Side-chain substitutions in a minibinder against a phage protein

The starting design was a helical minibinder of 70 residues, and its target was a phage protein from Alphaproteobacteria, possibly a single domain of it. No experiments were involved: structures and binding effects alike were predicted by computation.

Target sequence: MKAHEHVILEIARERERQIEGEGWTPEHDDEHVDGELAMAAATYAIHAAKGGAHQPGSRPLIWPWDVAWWKPKDPRRDLIRAAALIVAEIERLDRSKADAR

Starting design: SPRDRRASRLLDAAADNIHVYWGTGDQRALDEAERLKDEALRVAAPFRDPDLELDYLEPAIAISRIRKAQ

Folding the sequences together gives this model.
Amino acid sequence: MKAHEHVILEIARERERQIEGEGWTPEHDDEHVDGELAMAAATYAIHAAKGGAHQPGSRPLIWPWDVAWWKPKDPRRDLIRAAALIVAEIERLDRSKADAR
Amino acid sequence: SPRDRRASRLLDAAADNIHVYWGTGDQRALDEAERLKDEALRVAAPFRDPDLELDYLEPAIAISRIRKAQ
């Protein structure tokens, strides 16, 4: 398996974990119509680009939700989570277009 | 550079004021955060350090989203 295929599978597993382990279902995600999923993804990506520096209990300025949901680990893991949040937003946009026909 | 360090301090203060706003709802803190962010831009623009540019964009985006929600 090529390296990018392994990474894509990790992103898929993380998206599934968000749904099953954190309750980020399509119904939950459909409430985030002001770009929150994309902003959360951006927050993880920027954090990873800054080397993953962490201040415990501090909400990043562009993080859209309660700090309790902000769970950085390391740059690579944070990028996988960012990608999974982008997948969630794409899925939400696709559902929105299906409803509009 | 001395201008980069000054801009960095202004952006730290802007971030602090955003956290005050989140904790209190005090609109004056949000207004002060915006003033500090704008001054940092005047002091350091054009940004040559990507880390300083990110330090500017985070409070700029946060303030913009807060005001849009009002």

The binder's first and third helices met around Leu61, in a loop of the target. Ala15, Ile18 and Trp22 approached this leucine from helix 1, and Glu58, Pro59 and Ala62 from helix 3. The binder's Ile61 rested against target Ile62. Trp22 also lay along target Arg59, whose backbone formed a hydrogen bond with His19. On one flank, Asp55 and Glu58 made salt bridges to target Lys50, which Leu54 also touched. On the other, Arg65 hydrogen-bonded to the backbone of target Asp34 and leaned on target Met39.

Each candidate was made from the best design so far, called the parent, and compared with it. Residues belong to the binder unless identified as the target's.

1. Ile18 to Thr and Ile61 to Val were predicted to impair binding. The isoleucines had touched target Leu61 and Ile62, respectively, and both replacements offered less nonpolar surface. Poorer packing was a plausible cause, but the candidate could not be placed reliably on the target. The parent was kept.

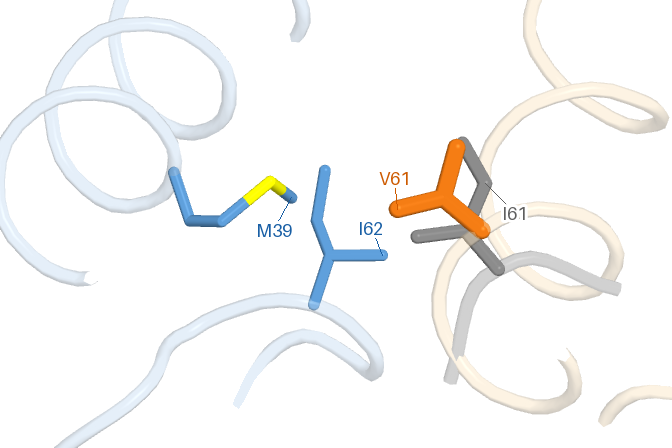
Ile61 to Val near target Met39 and Ile62, with the old side chain in gray, the new in orange and target residues in blue. Throughout, dashed lines are the polar contacts of just the one model drawn; the text follows the consensus of the predictions, so the two can differ.

2. With Ile18 to His and Pro59 to Lys, computed binding went down sharply. Both original residues had bordered target Leu61. A polar ring and a charged chain probably made poor neighbors for a leucine, although the modelled complex was too uncertain to show their contacts.

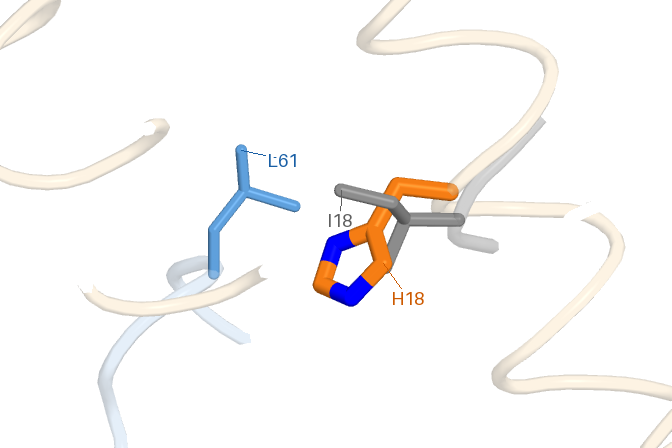
Ile18 to His beside target Leu61, with the candidate overlaid on the parent's pose.

3. The candidate carrying His19 to Ile and Trp22 to Tyr ranked lower. Isoleucine's side chain could not reproduce the hydrogen bond to the backbone of target Arg59, and tyrosine had a smaller ring to spread over target Arg59 and Leu61. Either might have mattered, and no dependable binding arrangement emerged.

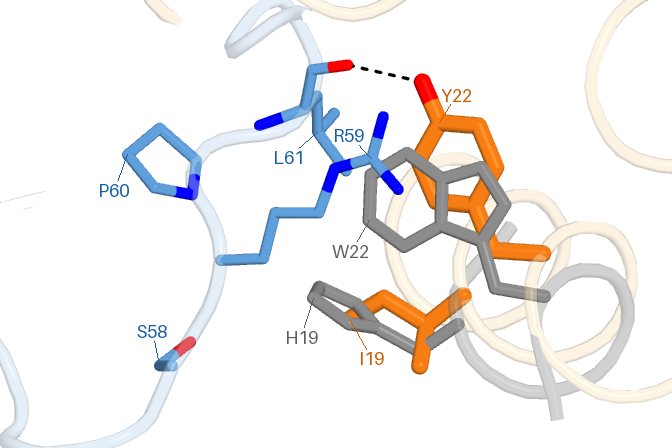
Trp22 to Tyr and His19 to Ile along target Ser58, Arg59, Pro60 and Leu61.

4. Glu58 to Leu, together with Pro59 to Val, was predicted to improve binding. Position 58 gave up its salt bridge to target Lys50 and its contact with target Leu61, and settled against target Ile62. Val59 met target Leu61 as proline had. The added hydrophobic contact may have outweighed the lost charge pair, and valine restored a backbone NH that could have helped the helix. Both substitutions passed into the new parent.

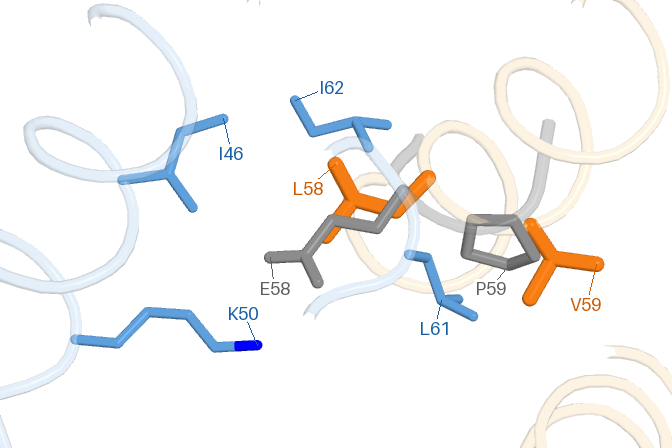
Glu58 to Leu and Pro59 to Val among target Ile46, Lys50, Leu61 and Ile62.

5. After His19 to Gln and Leu58 to Phe, the design was predicted to bind much more weakly. Glutamine can form hydrogen bonds, but its flexible chain may not have matched histidine's hold on the backbone of target Arg59. Phenylalanine also added bulk where leucine had met target Ile62. The placement was uncertain, and this candidate alone could not separate the effects.

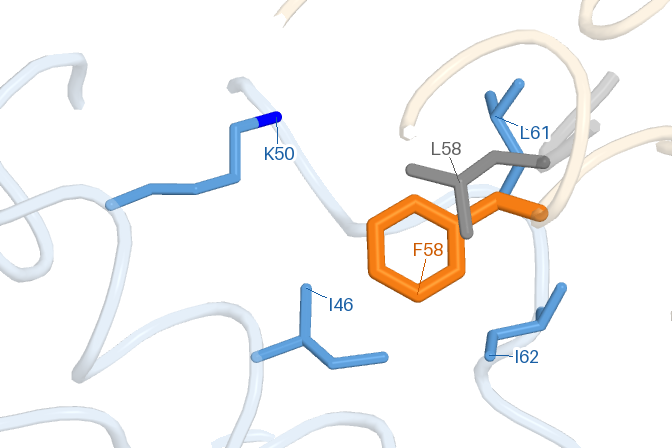
Leu58 to Phe near target Ile46, Lys50, Leu61 and Ile62.

6. Combining His19 to Asp with Leu58 to Trp made computed binding go down steeply. Aspartate is shorter than histidine and normally cannot donate a hydrogen bond, so it may have failed to engage the backbone of target Arg59. Tryptophan may also have been too large for the space by target Ile62. No trustworthy model of the complex was available to check either idea.

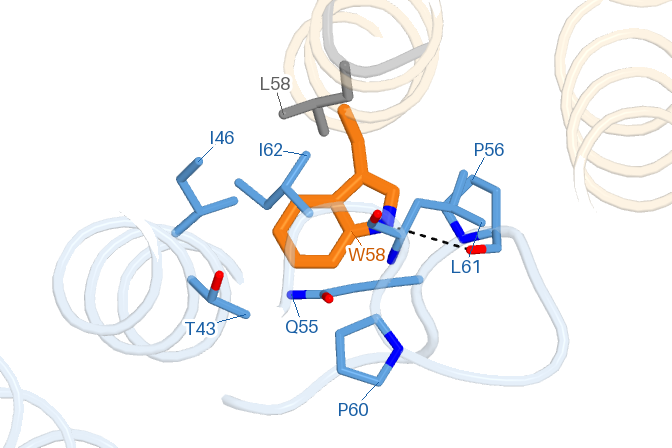
Leu58 to Trp with its target surroundings, including Ile46, Pro60, Leu61 and Ile62.

7. Asp55 to Gln, Leu58 to Phe and Val59 to Ile left computed binding about unchanged. Phe58 reached target Ile46 and Leu61 as well as Ile62, Ile59 stayed against target Leu61, and Lys68 gained a salt bridge to target Asp34. However, Gln55 lost the salt bridge to target Lys50, and Arg65 slipped off target Met39. Gains and losses apparently balanced, and the parent stayed. Since Phe58 was tolerated here, Gln19 became the likelier liability in candidate 5.

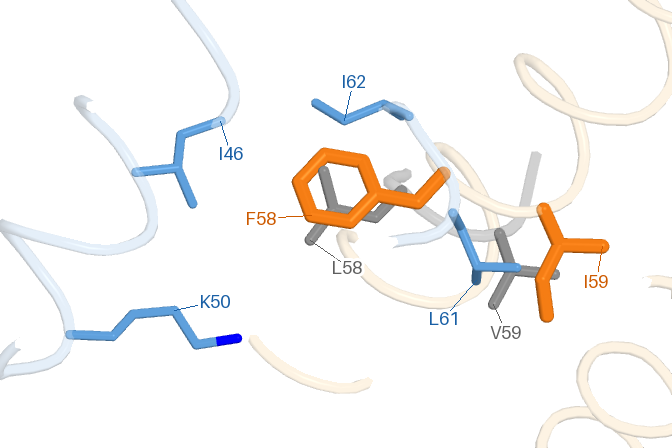
Leu58 to Phe and Val59 to Ile near target Ile46, Lys50, Leu61 and Ile62.

8. Leu54 to Val with Ala62 to Glu ranked far lower. Leu54 had only grazed target Ile46 and Lys50, whereas Ala62 had sat directly against target Leu61. Forcing a longer, charged side chain into that nonpolar contact seemed the greater problem, though the candidate's position on the target remained unresolved.

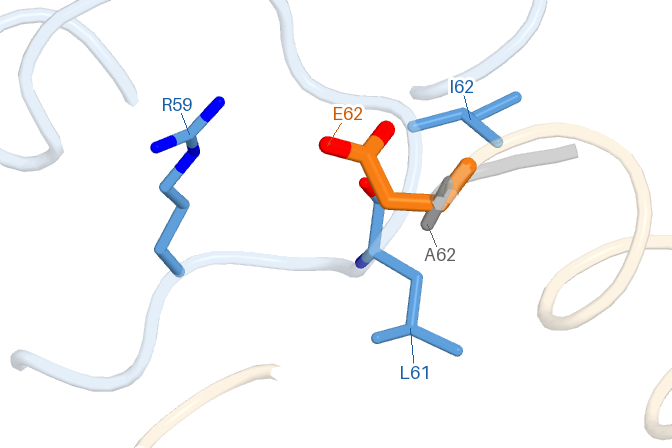
Ala62 to Glu near target Arg59, Leu61 and Ile62.

9. Three substitutions in helix 1, Ala15 to Met, His19 to Gln and Trp22 to Gln, were predicted to impair binding severely. They enlarged a small neighbor of target Leu61, replaced the hydrogen-bonding histidine, and removed the ring covering target Arg59 and Leu61. Much of this helix's fit to the loop was probably lost, and the prediction settled on no clear arrangement.

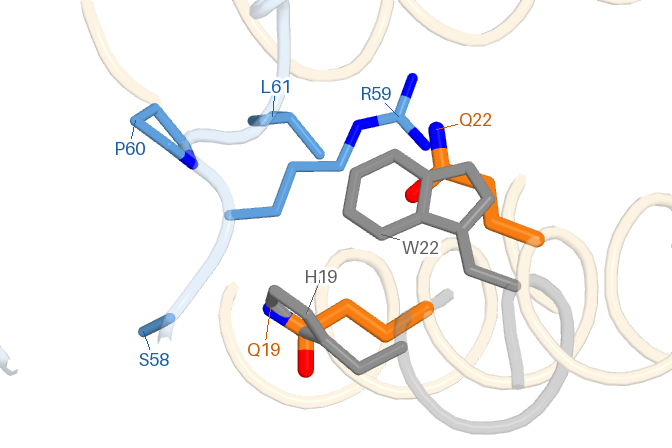
Trp22 to Gln and His19 to Gln along target Ser58, Arg59, Pro60 and Leu61.

10. Computed binding went far down with Trp22 to Pro, Leu54 to Asn and Arg65 to Leu. Proline removed the broad contact with target Arg59 and Leu61 and could have distorted helix 1. Leucine's side chain could not replace arginine's hydrogen bond to the backbone of target Asp34. These changes looked more disruptive than the one at peripheral position 54, but the new contacts could not be established.

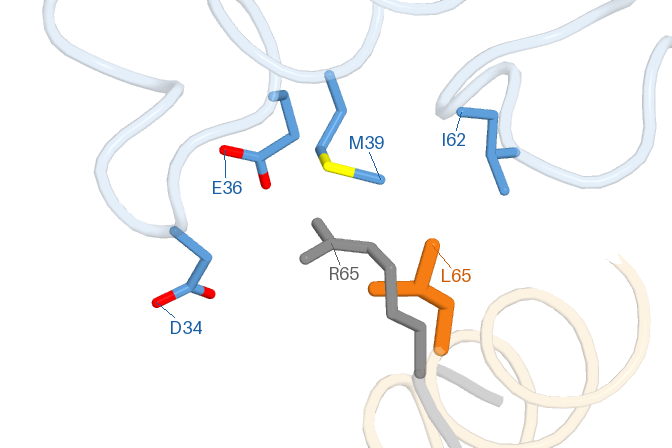
Arg65 to Leu near target Asp34, Glu36, Met39 and Ile62, with the candidate overlaid on the parent's pose.

11. The candidate with Leu54 to Ile, Asp55 to Asn and Val59 to Ala was predicted to bind far more weakly. Asparagine removed the charge paired with target Lys50, and alanine offered less surface to target Leu61. Candidate 7 had tolerated a neutral residue at 55, so the smaller side chain at 59 or the new branching at 54 may have contributed. The model was too doubtful to decide.

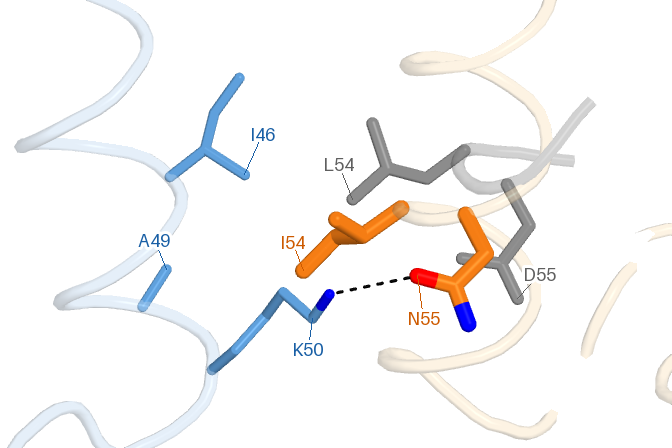
Leu54 to Ile and Asp55 to Asn near target Ile46, Ala49 and Lys50.

12. Pro2 to Asn, Asp4 to Asn and Ala15 to Thr together ranked higher. Positions 2 and 4 made no lasting contact with the target before or after, and Thr15 touched target Leu61 as alanine had. Threonine may have filled the space more snugly, or the start of helix 1 may have benefited, but the contacts did not explain the gain. All three were carried forward.

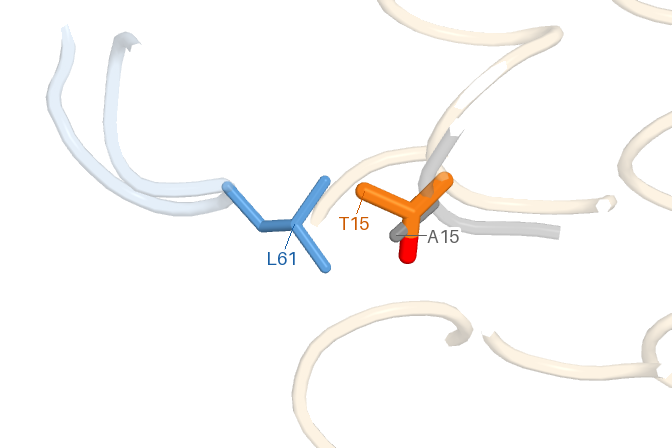
Ala15 to Thr beside target Leu61.

13. Val59 to Leu and Ile61 to Tyr were predicted to impair binding greatly. Leu59 preserved the contact with target Leu61. Tyr61, however, left target Ile62 for target Met39, while Arg65 lost its own contact with that methionine. The bulky ring had probably displaced useful packing, making it the likelier cause.

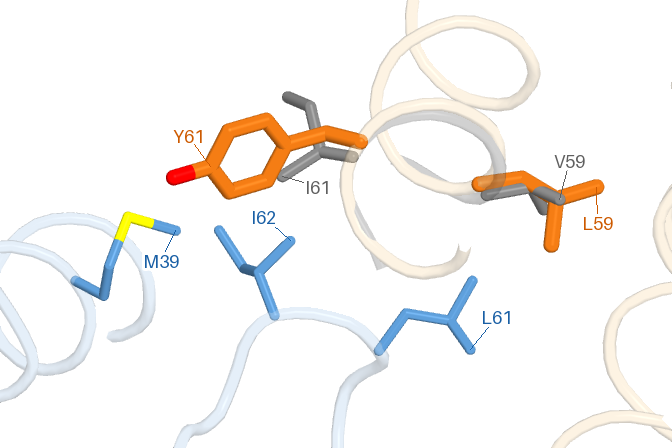
Ile61 to Tyr and Val59 to Leu near target Met39, Leu61 and Ile62.

14. With Leu58 to Val and Ala62 to Glu, the candidate ranked much lower. Val58 exchanged target Ile62 for target Ile46 and Leu61, and Glu62 pressed against target Leu61 and Ile62. Leu54 moved onto target Lys50, but Arg65 lost its hydrogen bond to the backbone of target Asp34. Together with candidate 8, this suggested that a carboxylate at 62 suited the nonpolar surface poorly, even when it made contact.

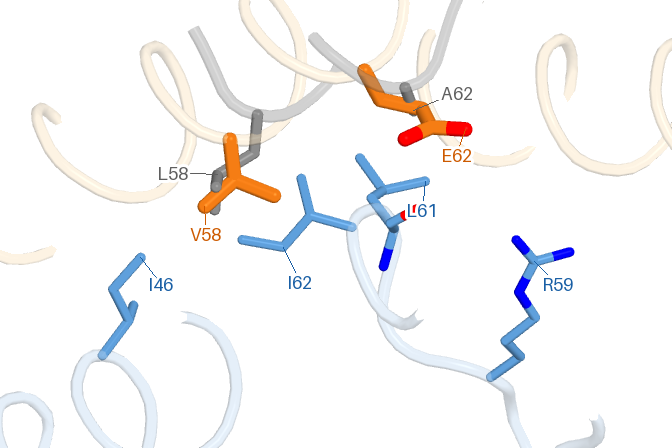
Leu58 to Val and Ala62 to Glu near target Ile46, Arg59, Leu61 and Ile62.

15. Ile18 to Phe plus Arg65 to Glu sent computed binding a long way down. The ring may have crowded target Leu61, where isoleucine had fitted. Glutamate removed the donor to the backbone of target Asp34 and brought negative charge toward an acidic region that included target Glu36. Both explanations remained tentative because the complex was poorly defined.

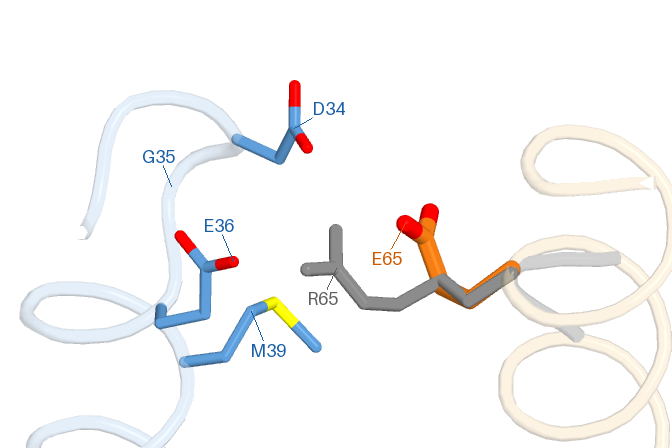
Arg65 to Glu near target Asp34, Gly35, Glu36 and Met39.

16. The candidate bearing Leu54 to Asp and Val59 to Leu was predicted to bind more tightly. Where leucine had merely brushed the target, Asp54 lay against target Lys50 and formed a salt bridge with it, and Asp51 gained one to the same lysine. Leu59 maintained the contact with target Leu61. Better charge pairing was a reasonable explanation, although the larger side chain at 59 may have helped too. This candidate became the parent.

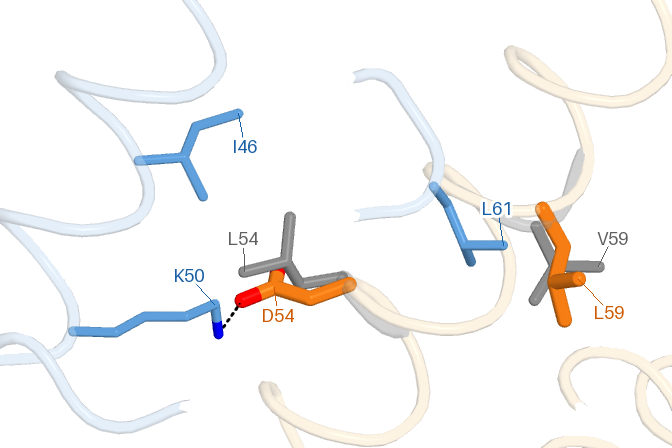
Leu54 to Asp and Val59 to Leu near target Ile46, Lys50 and Leu61.

17. Ile61 to Val and Ala62 to Gly were predicted to impair binding markedly. Val61 still reached target Ile62, but Gly62 only skimmed target Leu61 and Ile62. His19 lost its hydrogen bond to the backbone of target Arg59, and Asp54 no longer lay against the side chain of target Lys50. Trimming adjacent residues, with glycine's added flexibility, probably loosened the fit across the interface. The parent was kept.

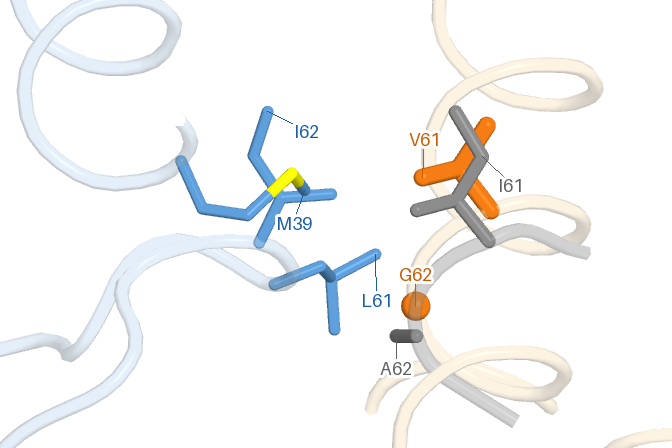
Ile61 to Val and Ala62 to Gly near target Met39, Leu61 and Ile62.

The best design overall was candidate 16, which ranked far higher than the start and had a confidently predicted interface. It carried Pro2 to Asn, Asp4 to Asn, Ala15 to Thr, Leu54 to Asp, Glu58 to Leu and, by way of valine, Pro59 to Leu.

Final design: SNRNRRASRLLDAATDNIHVYWGTGDQRALDEAERLKDEALRVAAPFRDPDLEDDYLLLAIAISRIRKAQ

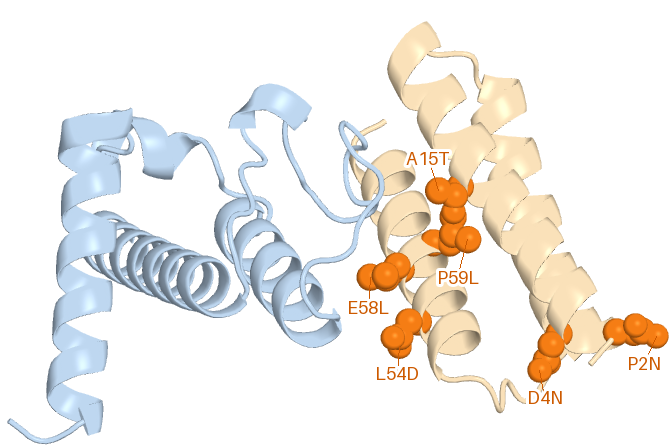
The final complex, with the target in pale blue, the binder in pale orange and side chains that differ from the start as orange spheres.

Because substitutions were always tested in groups, preferences at single positions remained inferences. The predictions favored a close, largely nonpolar enclosure of target Leu61 and Ile62: a small residue such as threonine at 15, isoleucine at 18 and 61, tryptophan at 22, leucine at 58, a medium aliphatic side chain at 59 and alanine at 62. Around this core, they favored His19 for hydrogen bonds to target Ser58 and the backbone of target Arg59, aspartates at 51 and 54 facing target Lys50, and Arg65 reaching target Met39 and the backbone of target Asp34. They argued against replacing Ile18, His19, Trp22 or Arg65, against charge or glycine at 62, and against either shrinking Ile61 or exchanging it for a bulky ring.